Designing a minibinder against an AraC family transcriptional regulator from Balneolaceae

The target sequence, which may be one domain of the protein, is: MGLLQMREYKEEIELAIRAFKNNIEDIHTVQEWASYANFSSTKSFSRQIKIHFGKPAIKVMTELRLQKVIELMLKSPEESLFCIARMVGLKDEKSLYDYVKYHTELSPTSLKKRVKKEKLRSEITEYNLGVKIQSVFTE

The 85-residue starting binder is: MSEEEKKKQLEFKKAQVEFEDKIREANRNPKKKLTKEQQESLDEAAEKLKSLAEKVGLPPTDYKSYNRVMRKYKKLKKRQEKLKQ

Modelled complex:
């Protein structure tokens, strides 16, 4: 694979990340993400995501959604858990609880407390923050 | 797919993402009227995307995504017209 194809491939994936962030409320499956990112083949899209990130597309989606939860907890500390759930594409507070608990082993309240203690919010990109927090709390 | 078709599809994907960025920013405060410059920038991005869609001859899945974005744009314009009243 030549350097020109690697550059075009990287650019398409970066655009797909932005498409996810712009439509996070409506994207729940890799098929939906591929559609919003204008990929005609979900299989090709999933392969390109895996090549770029070294992990399955569904796991990348999980990390991006969790990163947004953390961002909202830092930037909008008075925002209700229900509103945070809706802003990241989850139905309600219970769905947010289940999501956060499954992926971090912390309740949303405990996650908020830990995020405030972490020295990550101002010096790390949103992507790296999500990846770093997930690796600390999950395997 | 030819190298030329790949480049055109990439250009379209970029234009759609940039247009979606502008729509999301404009909807950040739905009660606020857009400035004339902001409205012109949004309309220019919409026209760029329309022009690229016609040029590229999009597959059906891309038309679904395009139609979704254009519906969001139309709703935004209707809200802005009401705020001018």
């Amino acid at each position: 694979m030549g350097l020109l194809q690697m550059r075009e491939y990287k650019e398409e994936i970066e655009l797909a990340i932005r498409a996810f962030k712009n439509n996070i409320e409506d994207i729940h499956t890799v098929q939906e993400w591929a559609s919003y990112a204008n990929f005609s083949s979900t299989k090709s899209f999933s392969r390109q995501i895996k090549i770029h990130f070294g992990k399955p597309a569904i796991k990348v989606m999980t990390e991006l959604r969790l990163q947004k939860v953390i961002e909202l907890m830092l930037k909008s500390p008075e925002e209700s858990l229900f509103c945070i759930a809706r802003m990241v594409g989850l139905k309600d507070e219970k769905s947010l609880y289940d999501y956060v608990k499954y992926h971090t082993e912390l309740s949303p309240t405990s996650l908020k407390k830990r995020v405030k203690k972490e020295k990550l919010r101002s010096e790390i990109t949103e992507y790296n923050l999500g990846v770093k927090i997930q690796s600390v709390f999950t395997e | 797919m030819s190298e030329e078709e790949k480049k055109k599809q990439l250009e379209f994907k970029k234009a759609q993402v940039e247009f979606e960025d502008k729509i999301r920013e404009a909807n950040r405060n739905p009660k606020k009227k857009l400035t004339k410059e902001q409205q012109e920038s949004l309309d220019e991005a919409a026209e760029k995307l329309k022009s690229l869609a016609e040029k590229v001859g999009l597959p059906p899945t891309d038309y679904k995504s395009y139609n979704r974005v254009m519906r969001k744009y139309k709703k935004l314009k209707k809200r802005q017209e009401k705020l001018k009243q």

The site has a helical stretch running from the target's Glu8 to Asn23, loop residues Glu25 and Asp26, and a patch from Ser35 to Ser40 where another helix runs into a loop. The binder meets it with its first and third helices. All structures and outcomes here are computational predictions, and none comes from an assay.

The first round changes binder glutamate 20 to glutamine, and the variant's predicted interaction is far weaker than the starting design's. Glu20, on the first helix, rests against the target's Asn22 and hydrogen bonds to Asn23. Glutamine is nearly the same shape, which suggests that the charged carboxylate matters as an acceptor, but the variant has no reliable pose to confirm this.

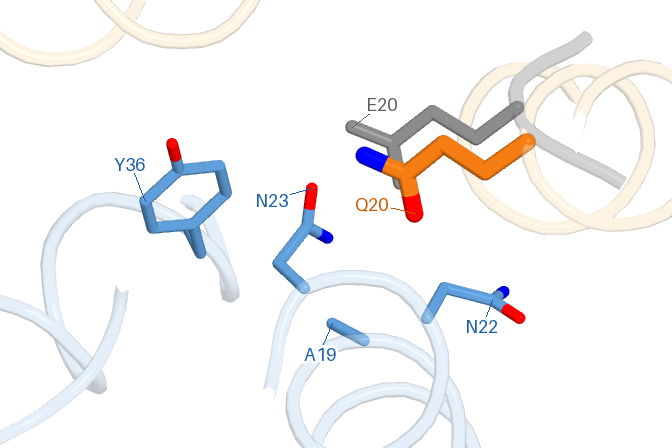
Glutamate 20 to glutamine near the target's Asn22 and Asn23, with the old side chain gray, the new one orange and target residues blue, as in all close-ups. Each close-up shows one of several predicted models, with close polar atoms joined by dashes; only those that persist from model to model count as bonds in the text.

With binder lysine 13 changed to tyrosine, the target is predicted to be engaged far worse. Lys13, also on the first helix, forms a salt bridge with the target's Glu12 and leans on Asn38. Tyrosine cannot make that bridge and its rigid ring may not fit, though its placement is uncertain.

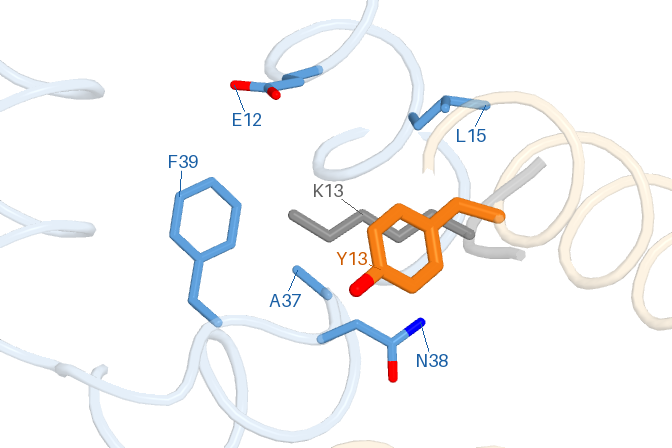
Lysine 13 to tyrosine, with the target's Glu12, Leu15 and Asn38.

Changing binder glutamine 16 to tryptophan appears detrimental to predicted binding. Gln16 hydrogen bonds to the target's Asn38 from the first helix. The model cannot place this variant dependably, but a bulky indole is plausibly a poor replacement for a slim amide.

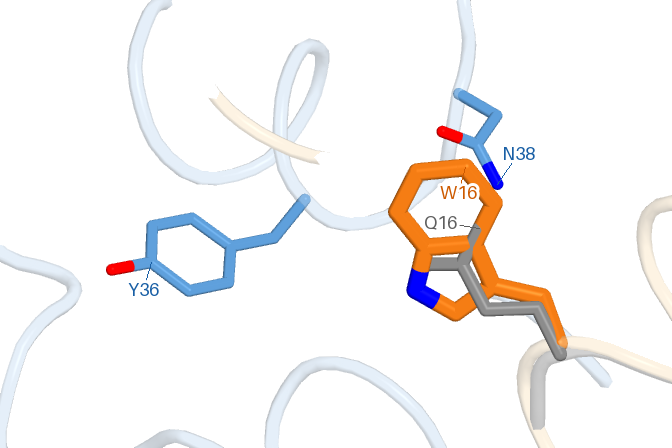
Glutamine 16 to tryptophan, overlaid on the earlier design's pose, with the target's Tyr36 and Asn38.

On the third helix, modeling suggests that changing serine 65 to tyrosine costs the binder affinity. Ser65 also hydrogen bonds to the target's Asn38. Tyrosine carries its hydroxyl much farther out, so it may overshoot, although no trustworthy pose emerges.

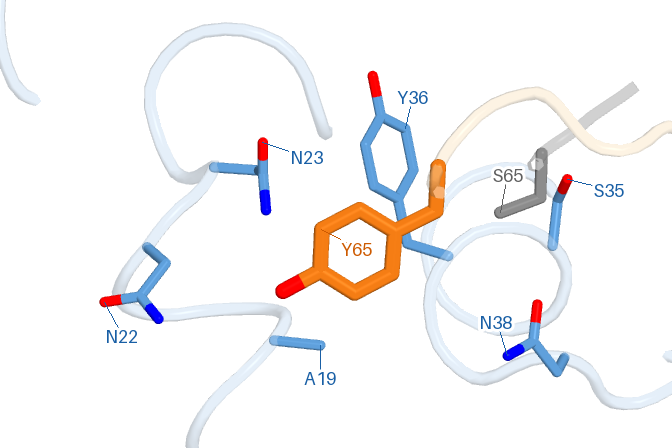
Serine 65 to tyrosine, with target residues including Ser35, Tyr36 and Asn38.

With serine 65 changed to aspartate, the binder is expected to hold the target much less firmly. The pose is again unresolved. Aspartate is fairly small, so bulk is probably not the whole issue, and a charge may be ill suited to the spot where the neutral hydroxyl meets the target's Asn38.

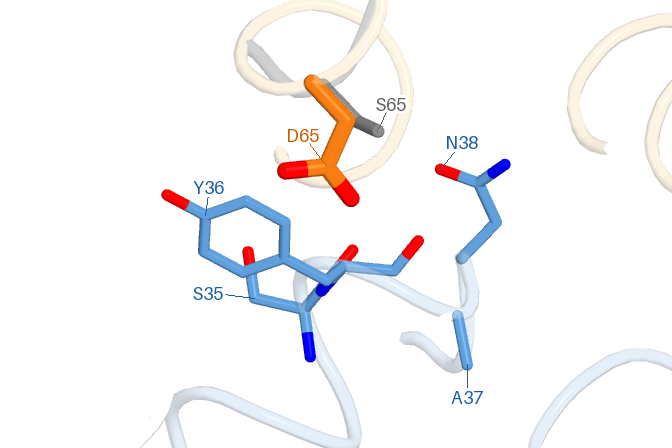
Serine 65 to aspartate, overlaid on the earlier design's pose, with the target's Ser35 through Asn38.

The next round changes binder lysine 13 to threonine, and the predicted interaction gains greatly in strength. The salt bridge to the target's Glu12 goes, but threonine touches its Leu15 and hydrogen bonds to Asn38. Elsewhere, binder Phe12 meets the target's Asn38, Gln16 bonds to the backbone of Tyr36, and Val17 reaches Ala19. A short side chain with both a methyl and a hydroxyl seems to let the helix settle closer, which would also explain the tyrosine result. This becomes the best design so far.

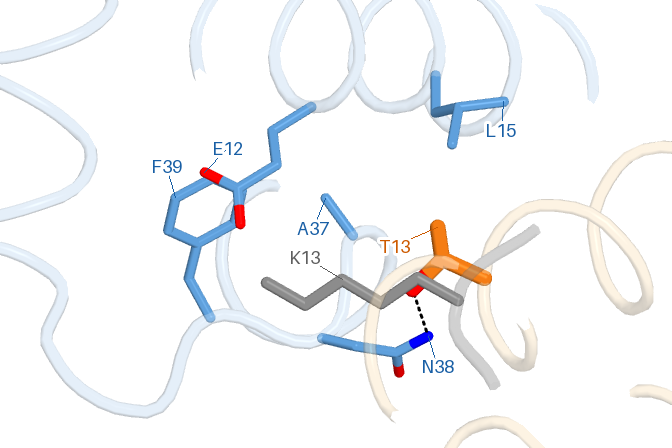
Lysine 13 to threonine, with the target's Glu12, Leu15 and Asn38.

With binder aspartate 62 changed to glutamine as well, the modeled engagement is better than with the best design so far. Both side chains lie against the target's Asn38 from the third helix, and binder Phe12 loses its contact there, so the contacts do not explain the gain. Removing a charge beside that amide may help. Gln62 is carried forward with Thr13.

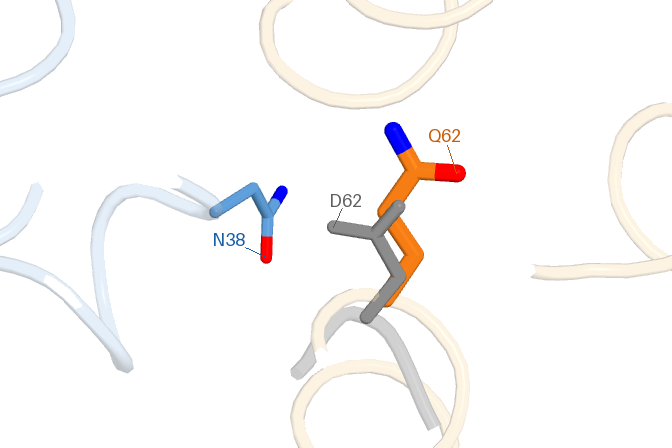
Aspartate 62 to glutamine, beside the target's Asn38.

Changing binder lysine 14 to aspartate appears highly detrimental to predicted binding. Either residue touches the target's Leu15 from the first helix, but binder Val17 now loses its contact with that leucine. New links from the binder's Val17 backbone to the target's Asn22, and from binder Glu18 to the target's Arg18, do not compensate. Aspartate is short and a poor helix former, so it may cover the leucine badly.

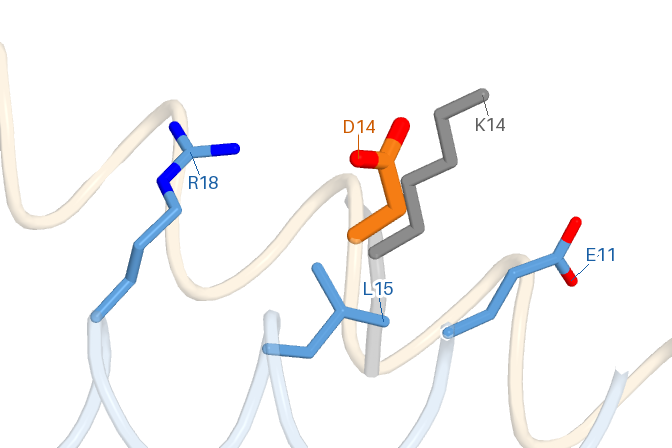
Lysine 14 to aspartate, with the target's Glu11, Leu15 and Arg18.

Modeling suggests that the binder gains affinity when its aspartate 21 is changed to glutamate. This first-helix position keeps its salt bridge with the target's Arg18 and gives up a hydrogen bond to Asn22, which now bonds to binder Glu20 and the Val17 backbone. The extra methylene probably lets the acid reach the arginine while leaving the asparagine to its neighbors. The best design so far now carries Thr13, Glu21 and Gln62.

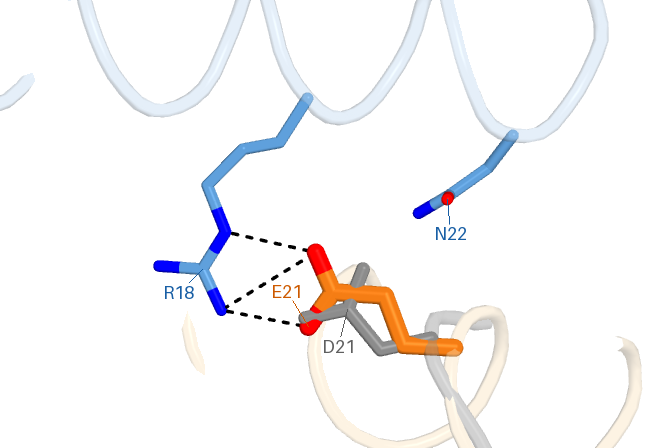
Aspartate 21 to glutamate, with the target's Arg18 and Asn22.

With glutamate 3 changed to alanine, the binder is predicted to hold the target about as firmly. Glu3, at the start of the first helix, sits near the like charge of the target's Glu8, while alanine makes no lasting contact. Any repulsion at this edge seems minor, and Glu3 stays.

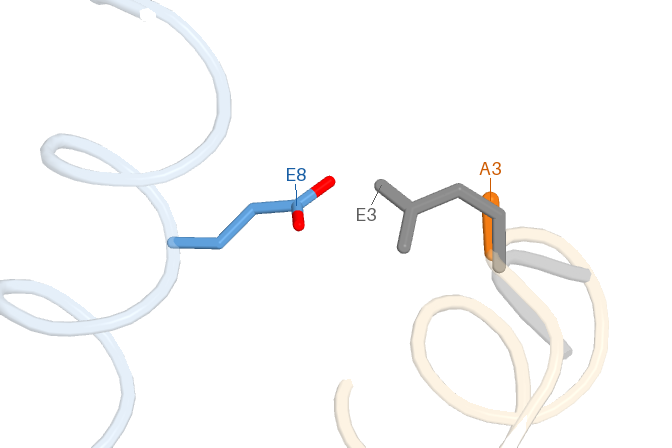
Glutamate 3 to alanine, near the target's Glu8.

Changing binder serine 65 to arginine gives a weaker predicted interaction than the best design so far. Arginine keeps the bond to the target's Asn38, lies against Tyr36 and bonds to its backbone, while binder Lys14 gains a salt bridge to the target's Glu11. However, binder Gln16 loses its own bond to that backbone, Thr61 leaves the target's Asn38, and binder Arg68 trades packing for a hydrogen bond with Tyr36. The long side chain seems to win contacts at its neighbors' expense.

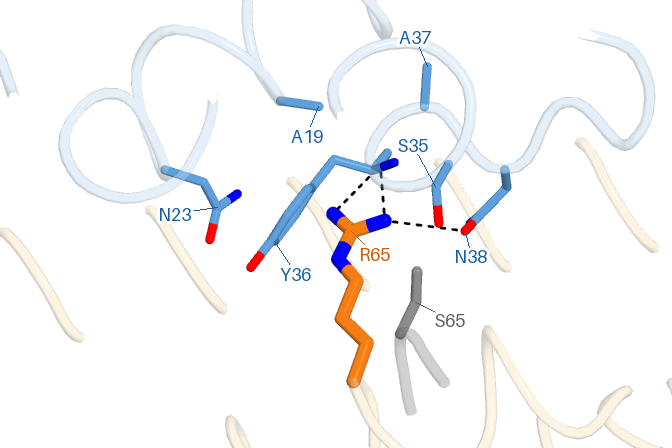
Serine 65 to arginine, with target residues including Tyr36 and Asn38.

With binder lysine 14 changed to glutamate, predicted engagement is about as good as before, and the lysine is retained. Contact with the target's Leu15 persists, and binder Gln9 gains a bond to the backbone of the target's Asn38. Negative charge alone is therefore unlikely to explain the aspartate result. Length or helix preference fits better, although the two acids are tested in slightly different backgrounds.

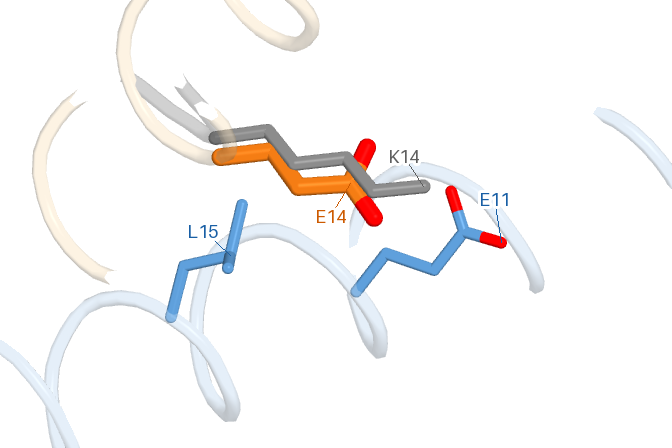
Lysine 14 to glutamate, with the target's Glu11 and Leu15.

Changing binder threonine 13 to valine appears harmful to predicted binding. Valine has much the same shape and still touches the target's Leu15 and Asn38, but has no hydroxyl to bond with the latter. Binder Gln16 also loses its bonds to the target's Asn38 and Tyr36 backbone, and Val17 leaves Ala19. Compactness is apparently not enough, and the hydroxyl seems to help organize the surrounding contacts.

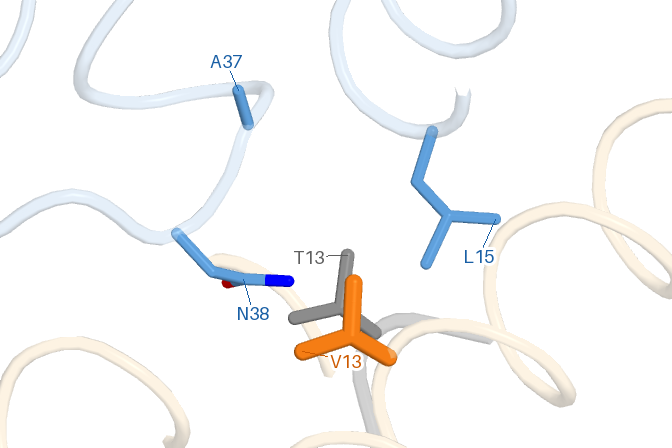
Threonine 13 to valine, with the target's Leu15, Ala37 and Asn38.

Modeling suggests that the binder roughly retains its affinity when lysine 7 is changed to phenylalanine. Neither residue makes sustained contact with the target from this early part of the first helix, so the ring seems to have nothing to bury itself against. The substitution is not kept.

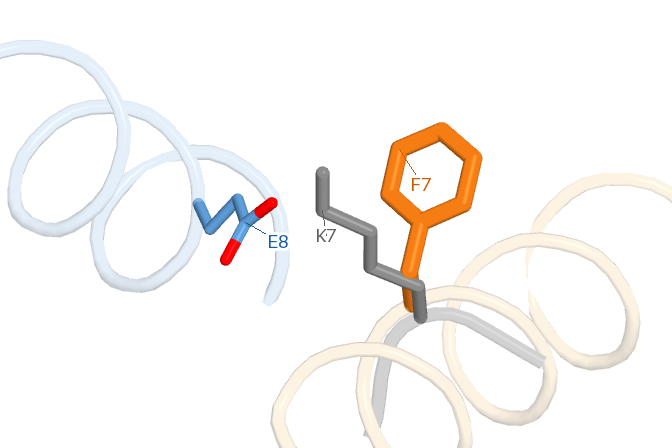
Lysine 7 to phenylalanine, with the target's Glu8.

With leucine 10 changed to asparagine, the binder's computed hold is about as firm. Leu10 lies against the target's Glu11, Glu12 and Leu15, whereas asparagine only grazes these and Glu8. Binder Gln9 gains a bond to the backbone of the target's Asn38. Either that offsets the lost packing or a leucine on this largely acidic patch adds little. Leu10 remains.

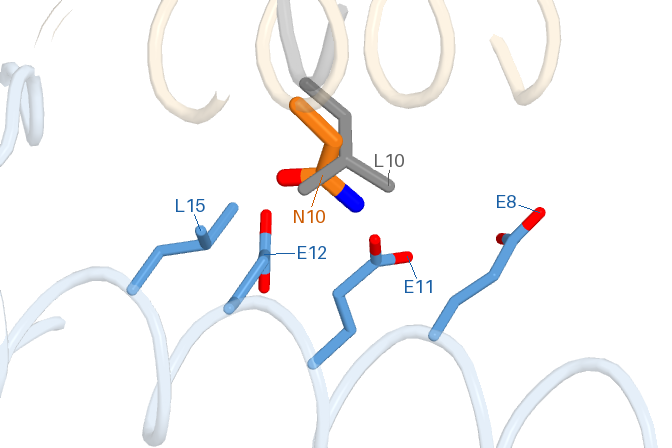
Leucine 10 to asparagine, with the target's Glu8, Glu11, Glu12 and Leu15.

Changing binder threonine 61 to arginine leaves the predicted interaction at about the same strength. From the third helix, threonine touches the target's Asn38, while arginine extends to Phe39 and Ser40 and bonds to the Phe39 backbone. The cost of ordering a long, flexible side chain may cancel that extra reach, and Thr61 stays.

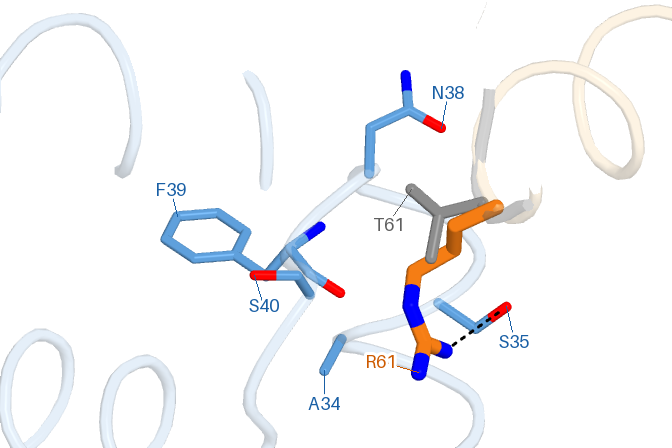
Threonine 61 to arginine, with target residues including Asn38, Phe39 and Ser40.

With binder serine 65 changed to glutamate, the target is predicted to be engaged worse than by the best design so far. Glutamate abandons the target's Asn38 to bond with Ser35 and lie against Ser35 and Tyr36. Binder Gln16 loses its bond to the target's Tyr36 backbone, Glu20 its bond to Asn22, and Thr61 its contact with Asn38. As with the other replacements here, something larger than serine seems to disturb a close fit.

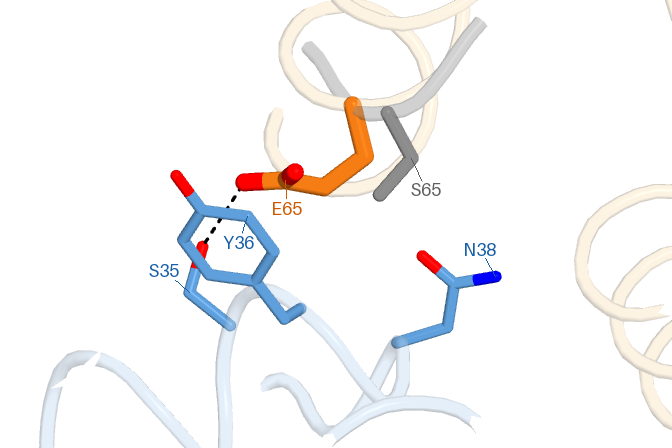
Serine 65 to glutamate, with the target's Ser35, Tyr36 and Asn38.

Changing binder arginine 68 to glutamate appears inconsequential for predicted binding, and is not adopted. Both residues rest on the target's Tyr36 from the third helix. The acid sits near the like charge of the target's Asp26, but binder Lys72 gains a salt bridge to that aspartate. Binder Lys64 and Ser65 pick up the target's Tyr36 while Thr61 loses Asn38, so gains and losses may balance.

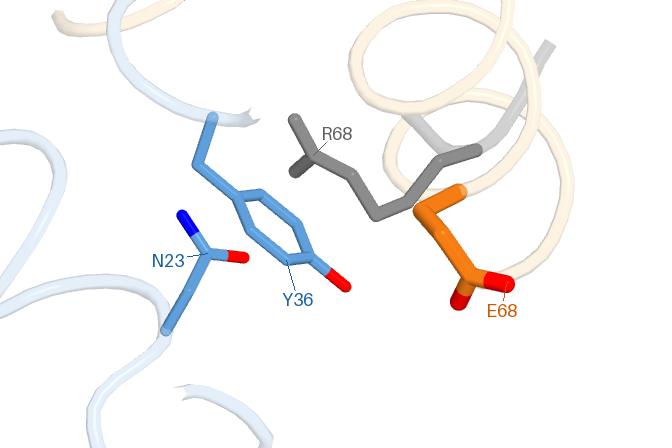
Arginine 68 to glutamate, with the target's Asn23 and Tyr36.

Modeling suggests that affinity is about unchanged when binder glutamine 62 becomes valine, so Gln62 stays. Valine only brushes the target's Asn38, and binder Gln9 gains a bond to that residue's backbone. This supports the idea that the earlier gain here comes from losing aspartate more than from anything specific to glutamine.

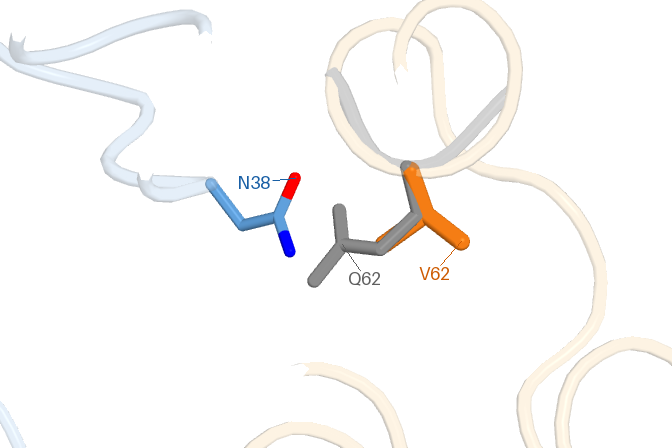
Glutamine 62 to valine, beside the target's Asn38.

The best design overall combines lysine 13 to threonine, aspartate 21 to glutamate and aspartate 62 to glutamine. It is predicted to bind far better than the starting design, with a confidently modeled interface. Its sequence is: MSEEEKKKQLEFTKAQVEFEEKIREANRNPKKKLTKEQQESLDEAAEKLKSLAEKVGLPPTQYKSYNRVMRKYKKLKKRQEKLKQ

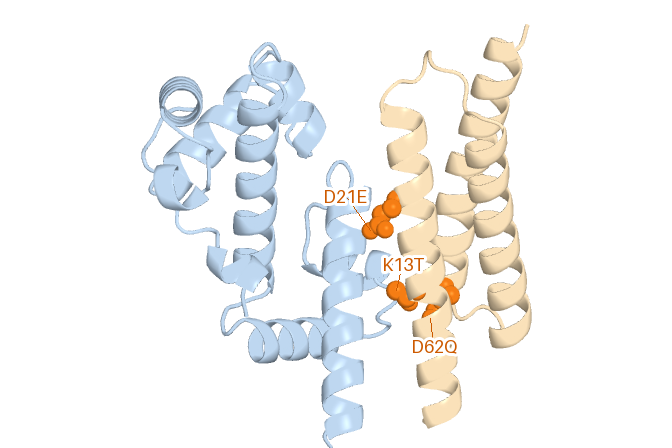
The whole final complex, with the target pale blue, the binder pale orange and the side chains that differ from the start as orange spheres.

The predictions favor a close, polar fit around the target's Asn38 and Tyr36. On the binder, that means a compact hydroxyl-bearing threonine at 13, glutamine at 16, serine at 65 and an uncharged residue at 62. Around the target's Arg18, Asn22 and Asn23, they favor glutamates at binder positions 20 and 21. Binder Val17, Arg24 and Lys72 also make contacts in this region, but their importance is untested. Beside the target's Leu15, binder position 14 accepts a long side chain of either charge.

The changes to avoid, according to the predictions, are aromatic bulk at binder positions 13, 16 and 65, charge at 65, aspartate at 14 or 62, and loss of the hydroxyl at 13 or the carboxylate at 20. Positions 3, 7, 10, 61 and 68 tolerate the substitutions tried. Added contacts alone do not raise predicted affinity, especially when they displace the hydrogen bonds around the target's Asn38 and Tyr36.